Scientist: The target is a bacterial DUF4258 domain-containing protein: MHELNPEAAATFIRDILTDRHRGSISFTKHARKQMALRGYTTQDVIHILGSGMVMDKDLKPNGQLHCRVEGRDLDGDMGIVVTAILDESRLLVITVLGGT

The starting design is an antibody Fv: VH: QVQLQESGPGLVKPSETLSLTCSISGVSVSILDNSWIRQSPGKGLEWIGYIPYIAGTFYNPSLKSRLTISVDTSKNQFSLKITSVTAADTAVYYCASMDGNGDEIFDYWGQGTPVTVSS VL: EIVLTQSPATLSVSPGGRASLSCRASQSKSRAISWYQQKPGQAPRLVIYGTSNRATDISPRFSGSRSGTDFNLTISRMQSGDFAVYFCQQLGAYTSTFGQGTKLEIK

Backbone model:
């Protein structure tokens, strides 16, 4: 866990997003509400996760790594996505901040 | 039943620090997106900043150098400090919290507390 | 910075009538708007979020829509509890702004 630097964590996230056979992304109810409030689509979130920088990492007591990813949405505005890495093939989006 | 209540001094001298606390009952502060908003006759509603339940703290850029927002989970409270206040900081201050963790969205507000900056 | 300009400043409507309130974003960057209702002496209350979604326990007489940079709140069959000040809000990653308000008053 301590071996994942921000660039390695970002690469790990991108690998999950591009894995057409095993990769998956899901969203908490909280994340969906924040997306609605801010006018974000799933594609905006995927774009931030696929092109952004990991600004903070937090290993939770349940063993999940939470990453704060900052990047640009599809309109080019800064957005923040907090995602859990559940395993080598699954992401769970916890919340989003963004929209302008 | 969820309730939010602002508390703090109603009168603050210029150049001093405005300090407010929002006390929450009926729900944990740690699962909410928590905000401070103020309202004045000249400027209407002004977002001050917020502390989402995850992802850090965010401040209005025009006020950022003077602001601190923090959470005390043991007391189920979140707070606002504004340093070096002037008459422009005179307003009614609201705390507000949003709970989107279930199927519905809940929007909670305190009743508002007036703060006057005056010598 | 996104500026939200509400119009009109004051709107007079008869009970049972229909109100249409406008919120214009200064740039086409605004993706979604929330609407808040505030009655005298009370805190604001969320009415619409994400442009067109009603908040919990909000009457279907309230609806929100968008055309370009113009966002609208429509209230049909106006009731006494609907006469209030209405504010639009947008949310960004680092900031949020409110419009200046529209006072909806009895004609």
């Amino acid at each position: 866990m301590h071996e994942l630097n921000p660039e390695a964590a970002a690469t790990f996230i991108r690998d999950i997003l591009t894995d057409r056979h095993r990769g998956s992304i899901s969203f908490t109810k909280h994340a969906r509400k924040q997306m609605a409030l801010r006018g974000y689509t799933t594609q905006d979130v995927i774009h931030i996760l696929g092109s952004g920088m990991v600004m903070d990492k937090d290993l939770k007591p349940n063993g999940q790594l939470h990453c704060r990813v900052e990047g640009r949405d599809l309109d080019g505005d800064m957005g923040i996505v907090v995602t859990a890495i559940l395993d080598e093939s699954r992401l769970l989006v916890i919340t989003v901040l963004g929209g302008t | 039943q969820v309730q939010l209540q602002e508390s703090g001094p109603g009168l603050v001298k210029p150049s001093e620090t405005l300090s407010l606390t929002c006390s929450i009952s009926g729900v944990s502060v740690s699962i909410l997106d928590n905000s401070w908003i103020r309202q004045s006759p000249g400027k209407g509603l002004e977002w001050i900043g917020y502390i989402p339940y995850i992802a850090g703290t965010f401040y209005n850029p025009s006020l950022k150098s003077r602001l601190t927002i923090s959470v005390d989970t043991s007391k189920n409270q979140f707070s606002l400090k504004i340093t070096s206040v002037t008459a422009a900081d005179t307003a009614v201050y609201y705390c507000a919290s949003m709970d989107g963790n279930g199927d519905e969205i809940f929007d909670y507000w305190g009743q508002g507390t007036p703060v006057t900056v005056s010598s | 910075e996104i500026v939200l300009t509400q119009s009109p400043a004051t709107l007079s409507v008869s009970p049972g009538g229909r109100a249409s309130l406008s919120c214009r974003a200064s740039q086409s960057k605004s993706r979604a708007i929330s609407w808040y209702q505030q009655k005298p002496g009370q805190a604001p209350r969320l009415v619409i979020y994400g442009t067109s979604n009603r908040a919990t326990d909000i009457s279907p007489r309230f609806s929100g829509s968008r055309s370009g940079t113009d966002f609208n709140l429509t209230i049909s069959r106006m009731q006494s509890g609907d006469f209030a000040v209405y504010f639009c809000q947008q949310l960004g990653a680092y900031t949020s702004t409110f419009g200046q308000g529209t006072k909806l008053e009895i004609k």

How does it sit on the target?

Colleague: Every structure and binding outcome here is computed, and none is measured. Numbering runs sequentially along each chain. Heavy-chain CDR-H3 lies against the target helix bearing K29, H30, K33 and L37, while CDR-H2 covers target strand residues I80, V82 and L97. The light chain meets target R38 and the acidic D44, D73 and D75.

Scientist: What does light-chain G50A, in CDR-L2, do?

Colleague: It makes a far poorer predicted binder. Glycine only grazes target A36 and L37. Alanine rests against A36, but light-chain Y49 loses that contact and light-chain A32 loses target R38. There may be little room even for a methyl group.

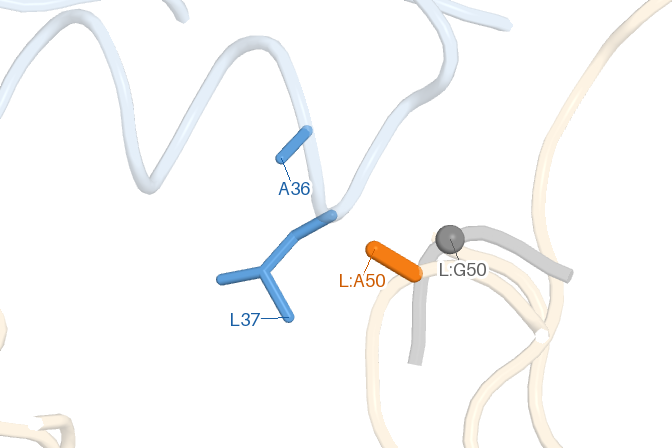
Light-chain G50A is shown with the old side chain gray, the new one orange, and target A36 and L37 blue. Here and below, any dashes link polar atoms that lie close in one sampled model; some don't hold up in repeat predictions, and the text doesn't count them.

Scientist: And heavy-chain I105D, in CDR-H3?

Colleague: That mutant is a much poorer predicted binder. Isoleucine lies against target K33 and L37, whereas aspartate finds no steady partner, and the loop's backbone hydrogen bonds to target H30 and K33 disappear. Hydrophobic packing here probably holds the loop against the helix.

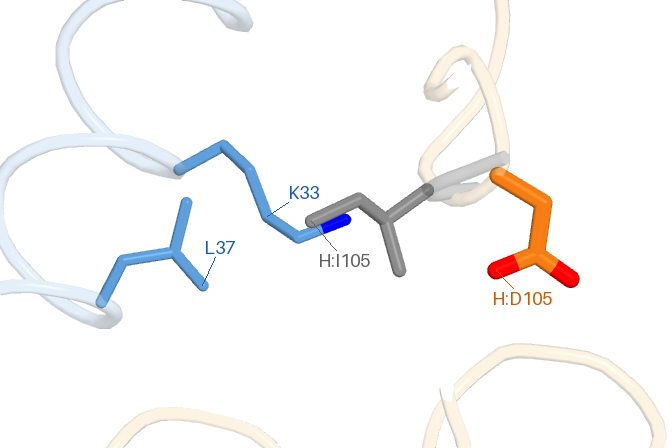
Heavy-chain I105D is shown with target K33 and L37.

Scientist: How about light-chain A32L, in CDR-L1?

Colleague: It is a far poorer predicted binder. Alanine sits against target R38, and with leucine the complex cannot be modelled confidently. Crowding is a plausible cause.

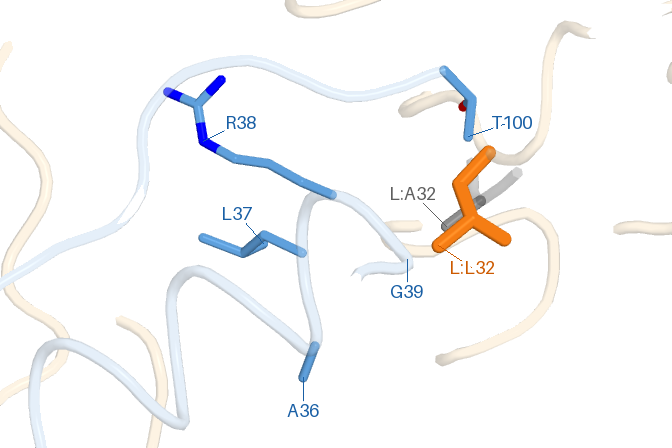
Light-chain A32L appears with target A36, L37, R38, G39 and T100.

Scientist: What happens with heavy-chain E104H, in CDR-H3?

Colleague: Predicted binding is about the same. Either side chain only brushes target K33, so the charge seems to matter little, and glutamate stays.

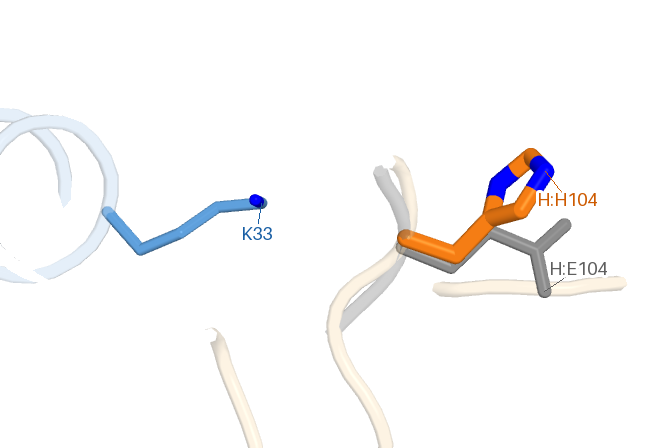
Heavy-chain E104H is shown with target K33.

Scientist: What about heavy-chain A55W and D103Y with light-chain G50V?

Colleague: Together they give a much poorer predicted binder, with no reliable placement. Originally, the backbone of heavy-chain A55 hydrogen-bonds to target R68, and heavy-chain D103 forms a salt bridge with target K29. Tyrosine removes that charge, and valine may crowd light-chain position 50, but the effects cannot be separated.

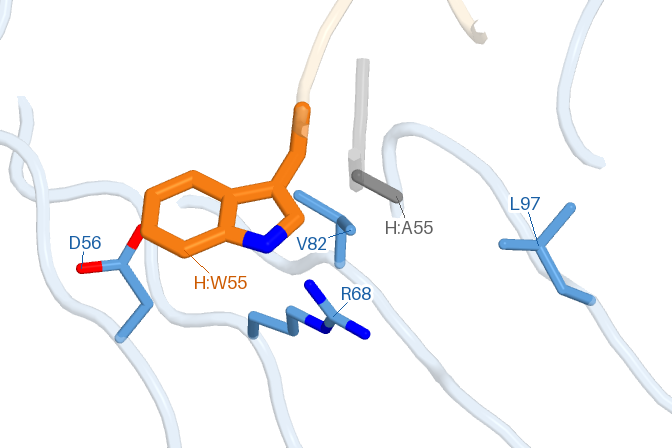
Heavy-chain A55W, laid onto the earlier design's pose, appears with target D56, R68, V82 and L97.

Scientist: And heavy-chain F58I, in CDR-H2?

Colleague: It is a comparable predicted binder and is not kept. Phenylalanine touches target I80 and L97, while isoleucine retains only L97. A smaller hydrophobic group apparently suffices.

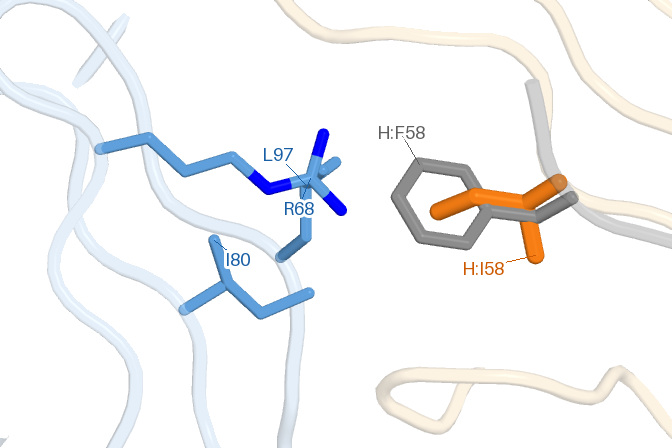
Heavy-chain F58I is shown with target R68, I80 and L97.

Scientist: How do heavy-chain Y50R and F58Y fare with light-chain Y94R?

Colleague: The result is a far poorer predicted binder whose orientation is uncertain. Heavy-chain Y50 normally hydrogen-bonds to target R38 and touches L97, while light-chain Y94 hydrogen-bonds to target E70 and touches I80. Arginines may suit this partly hydrophobic surface badly, especially beside R38, though no mutation is isolated.

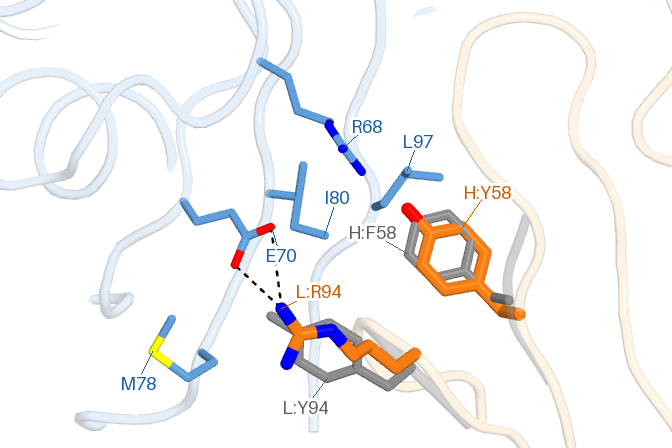
Light-chain Y94R and heavy-chain F58Y appear with target R68, E70, M78, I80 and L97.

Scientist: What does heavy-chain G100L, in CDR-H3, do?

Colleague: It gives a better predicted binder and becomes the best design so far. Leucine keeps glycine's backbone hydrogen bond to target H30 and adds packing against H30, K33, Q34 and L37. Covering this helix face seems to outweigh the losses: heavy-chain G102's hydrogen bond to target K33, and the contacts of light-chain Y49 and L91 with target A36 and L37, respectively.

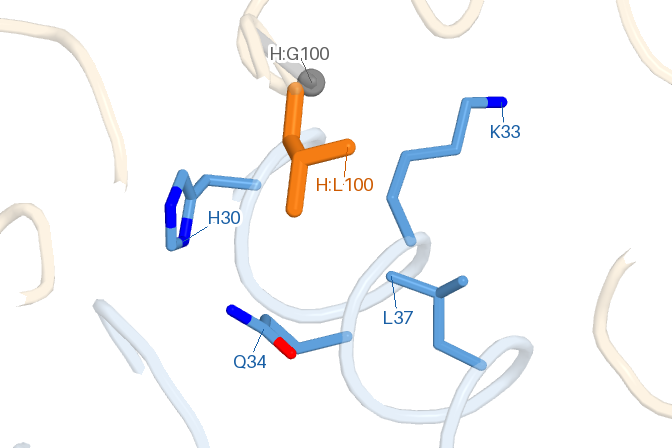
Heavy-chain G100L is shown with target H30, K33, Q34 and L37.

Scientist: On that background, what about heavy-chain D33G and D103I with light-chain Y49D?

Colleague: This is a much poorer predicted binder that cannot be placed with confidence. It removes the heavy-chain side chains that hydrogen-bond to target H30 and Q34 and pair with K29. It also puts a charge where light-chain Y49 meets hydrophobic target L37. Any of these could contribute.

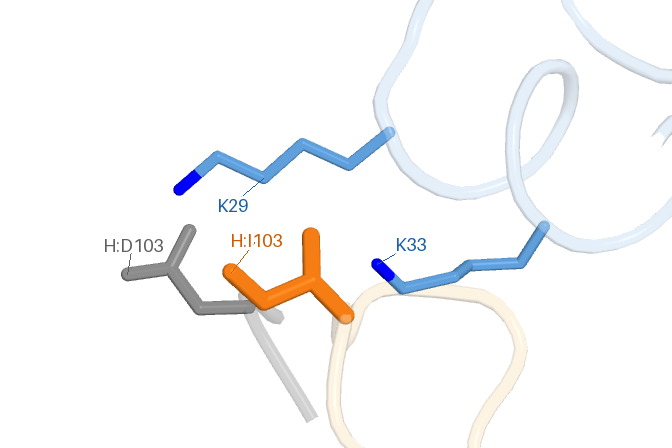
Heavy-chain D103I, laid onto the earlier design's pose, appears with target K29 and K33.

Scientist: And heavy-chain F58W?

Colleague: Predicted binding is essentially unchanged, so phenylalanine stays. Tryptophan covers the same target residues, I80 and L97, and its larger ring gains no new partner.

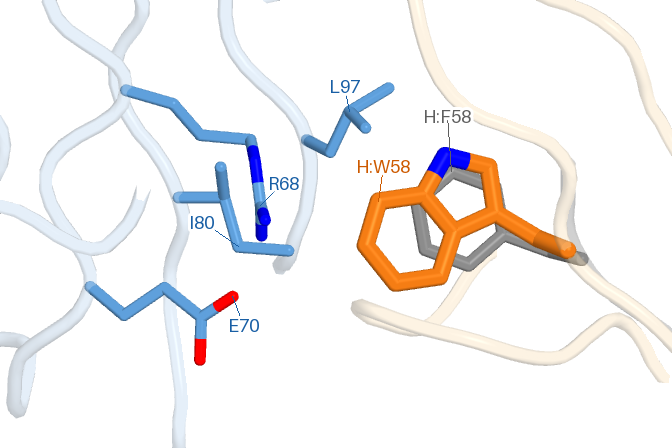
Heavy-chain F58W is shown with target R68, E70, I80 and L97.

Scientist: What comes of heavy-chain Y53K, A55G and L100W?

Colleague: They make a far poorer predicted binder. Lysine largely loses tyrosine's packing on target H30, and glycine gives up alanine's faint contacts. Tryptophan covers the same helix residues as leucine, but its backbone hydrogen bond goes to target K33 instead of H30. Heavy-chain D33 also loses its bonds to target H30 and Q34. The bulky ring may shift the helix, though the other mutations could also be responsible.

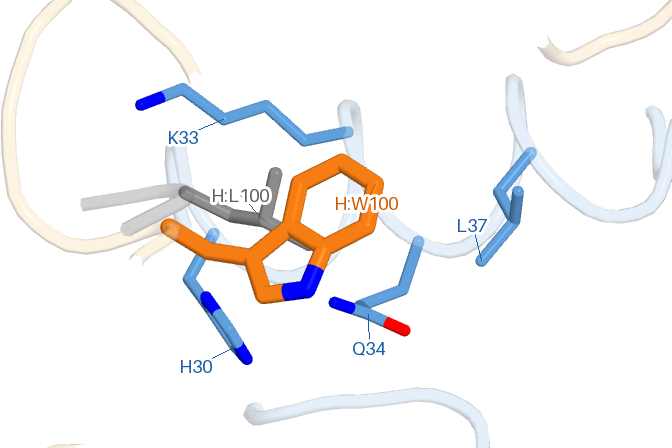
Heavy-chain L100W appears with target H30, K33, Q34 and L37.

Scientist: How about heavy-chain I54G and A55V with light-chain A55I?

Colleague: That mutant is a better predicted binder, and all three mutations enter the best design so far. In CDR-H2, glycine gives up isoleucine's packing on target V82 and T95, while valine settles against target R68 and L97, which alanine only skims. Heavy-chain N101 gains a hydrogen bond to target H30, although heavy-chain Y50 and M98 lose their packing. Light-chain position 55 has no steady target contact either way. The loops may seat more comfortably, but no single mutation earns the credit.

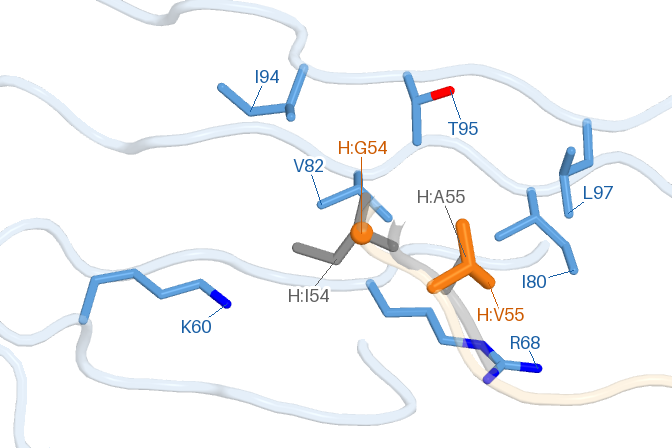
Heavy-chain A55V and I54G are shown with target R68, V82, T95 and L97.

Scientist: What about heavy-chain Y53H, L100I and G102D?

Colleague: A much poorer predicted binder results. Histidine loses tyrosine's contact with target H30, and isoleucine misses target L37, which leucine reaches. Aspartate gains contact with target K29, but heavy-chain D33 loses its bond to target H30, and light-chain R31 its backbone bond to target G99. A disturbed fit around H30 may be responsible.

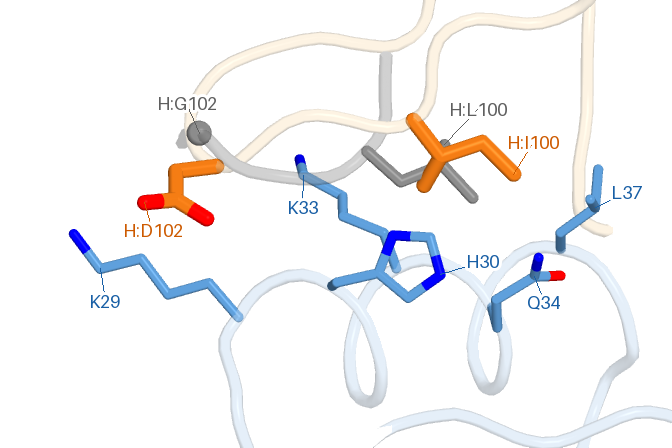
Heavy-chain L100I and G102D appear with target K29, H30, K33, Q34 and L37.

Scientist: And heavy-chain G54A, V55A and I105V?

Colleague: It is a similar predicted binder and is not carried forward. Heavy-chain A54 only skims the strands, and A55 keeps target L97 while trading packing on R68 for a backbone hydrogen bond. Heavy-chain V105 and L100 lose target L37, but heavy-chain M98 regains it, perhaps compensating.

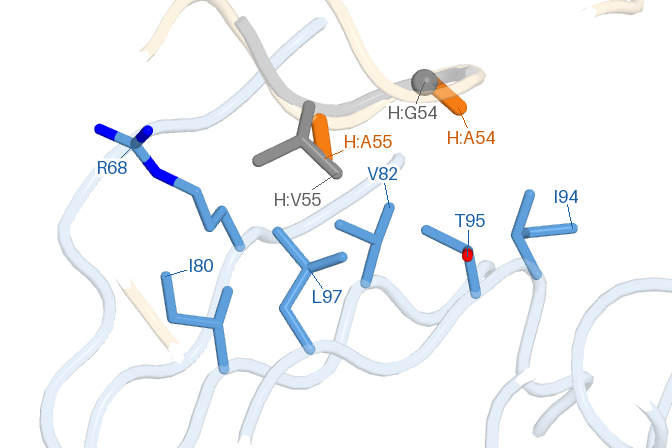
Heavy-chain V55A and G54A are shown with target R68, V82, I94, T95 and L97.

Scientist: What does light-chain R31I, in CDR-L1, do?

Colleague: It yields a poorer predicted binder. Arginine forms salt bridges with target D44, D73 and D75 and hydrogen bonds with G39 and G99. Isoleucine only rests against target T100, and new contacts elsewhere apparently cannot replace that charge pairing.

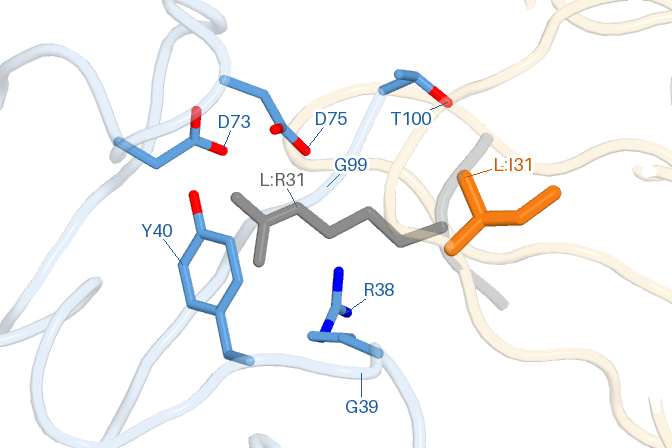
Light-chain R31I appears with target G39, Y40, D73, D75, G99 and T100.

Scientist: Which design is best overall?

Colleague: The one carrying heavy-chain I54G, A55V and G100L with light-chain A55I. It is a far better predicted binder than the start, with a confidently modelled interface: VH: QVQLQESGPGLVKPSETLSLTCSISGVSVSILDNSWIRQSPGKGLEWIGYIPYGVGTFYNPSLKSRLTISVDTSKNQFSLKITSVTAADTAVYYCASMDLNGDEIFDYWGQGTPVTVSS VL: EIVLTQSPATLSVSPGGRASLSCRASQSKSRAISWYQQKPGQAPRLVIYGTSNRITDISPRFSGSRSGTDFNLTISRMQSGDFAVYFCQQLGAYTSTFGQGTKLEIK

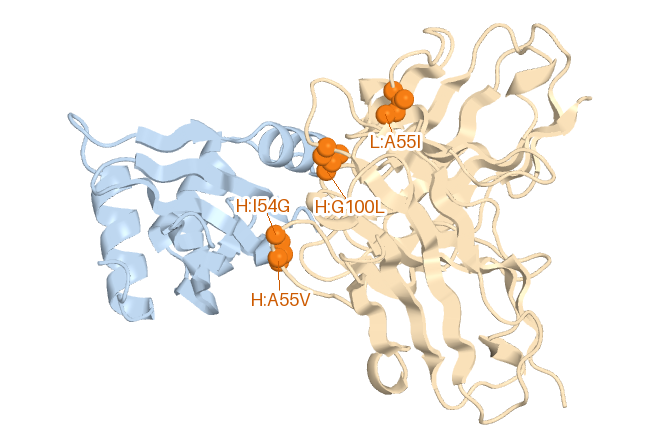
The final complex shows the target in pale blue, the binder in pale orange, and side chains that differ from the start as orange spheres.

Scientist: So what does this target want from a binder?

Colleague: The predictions favor hydrophobic cover on the target helix from heavy-chain L100 and I105, and a positive light-chain R31 in the target's acidic patch. They also appear to favor keeping heavy-chain D33 and D103 as polar partners for the helix, along with heavy-chain Y50 and Y53 and light-chain Y49 and Y94, although that evidence comes from combined mutations.

Over the target strands, they favor small residues at heavy-chain positions 54 and 55, while position 58 accepts phenylalanine, isoleucine or tryptophan. They argue against enlarging light-chain G50 or A32, putting aspartate at heavy-chain position 105, or disturbing the hydrogen bonds around target H30.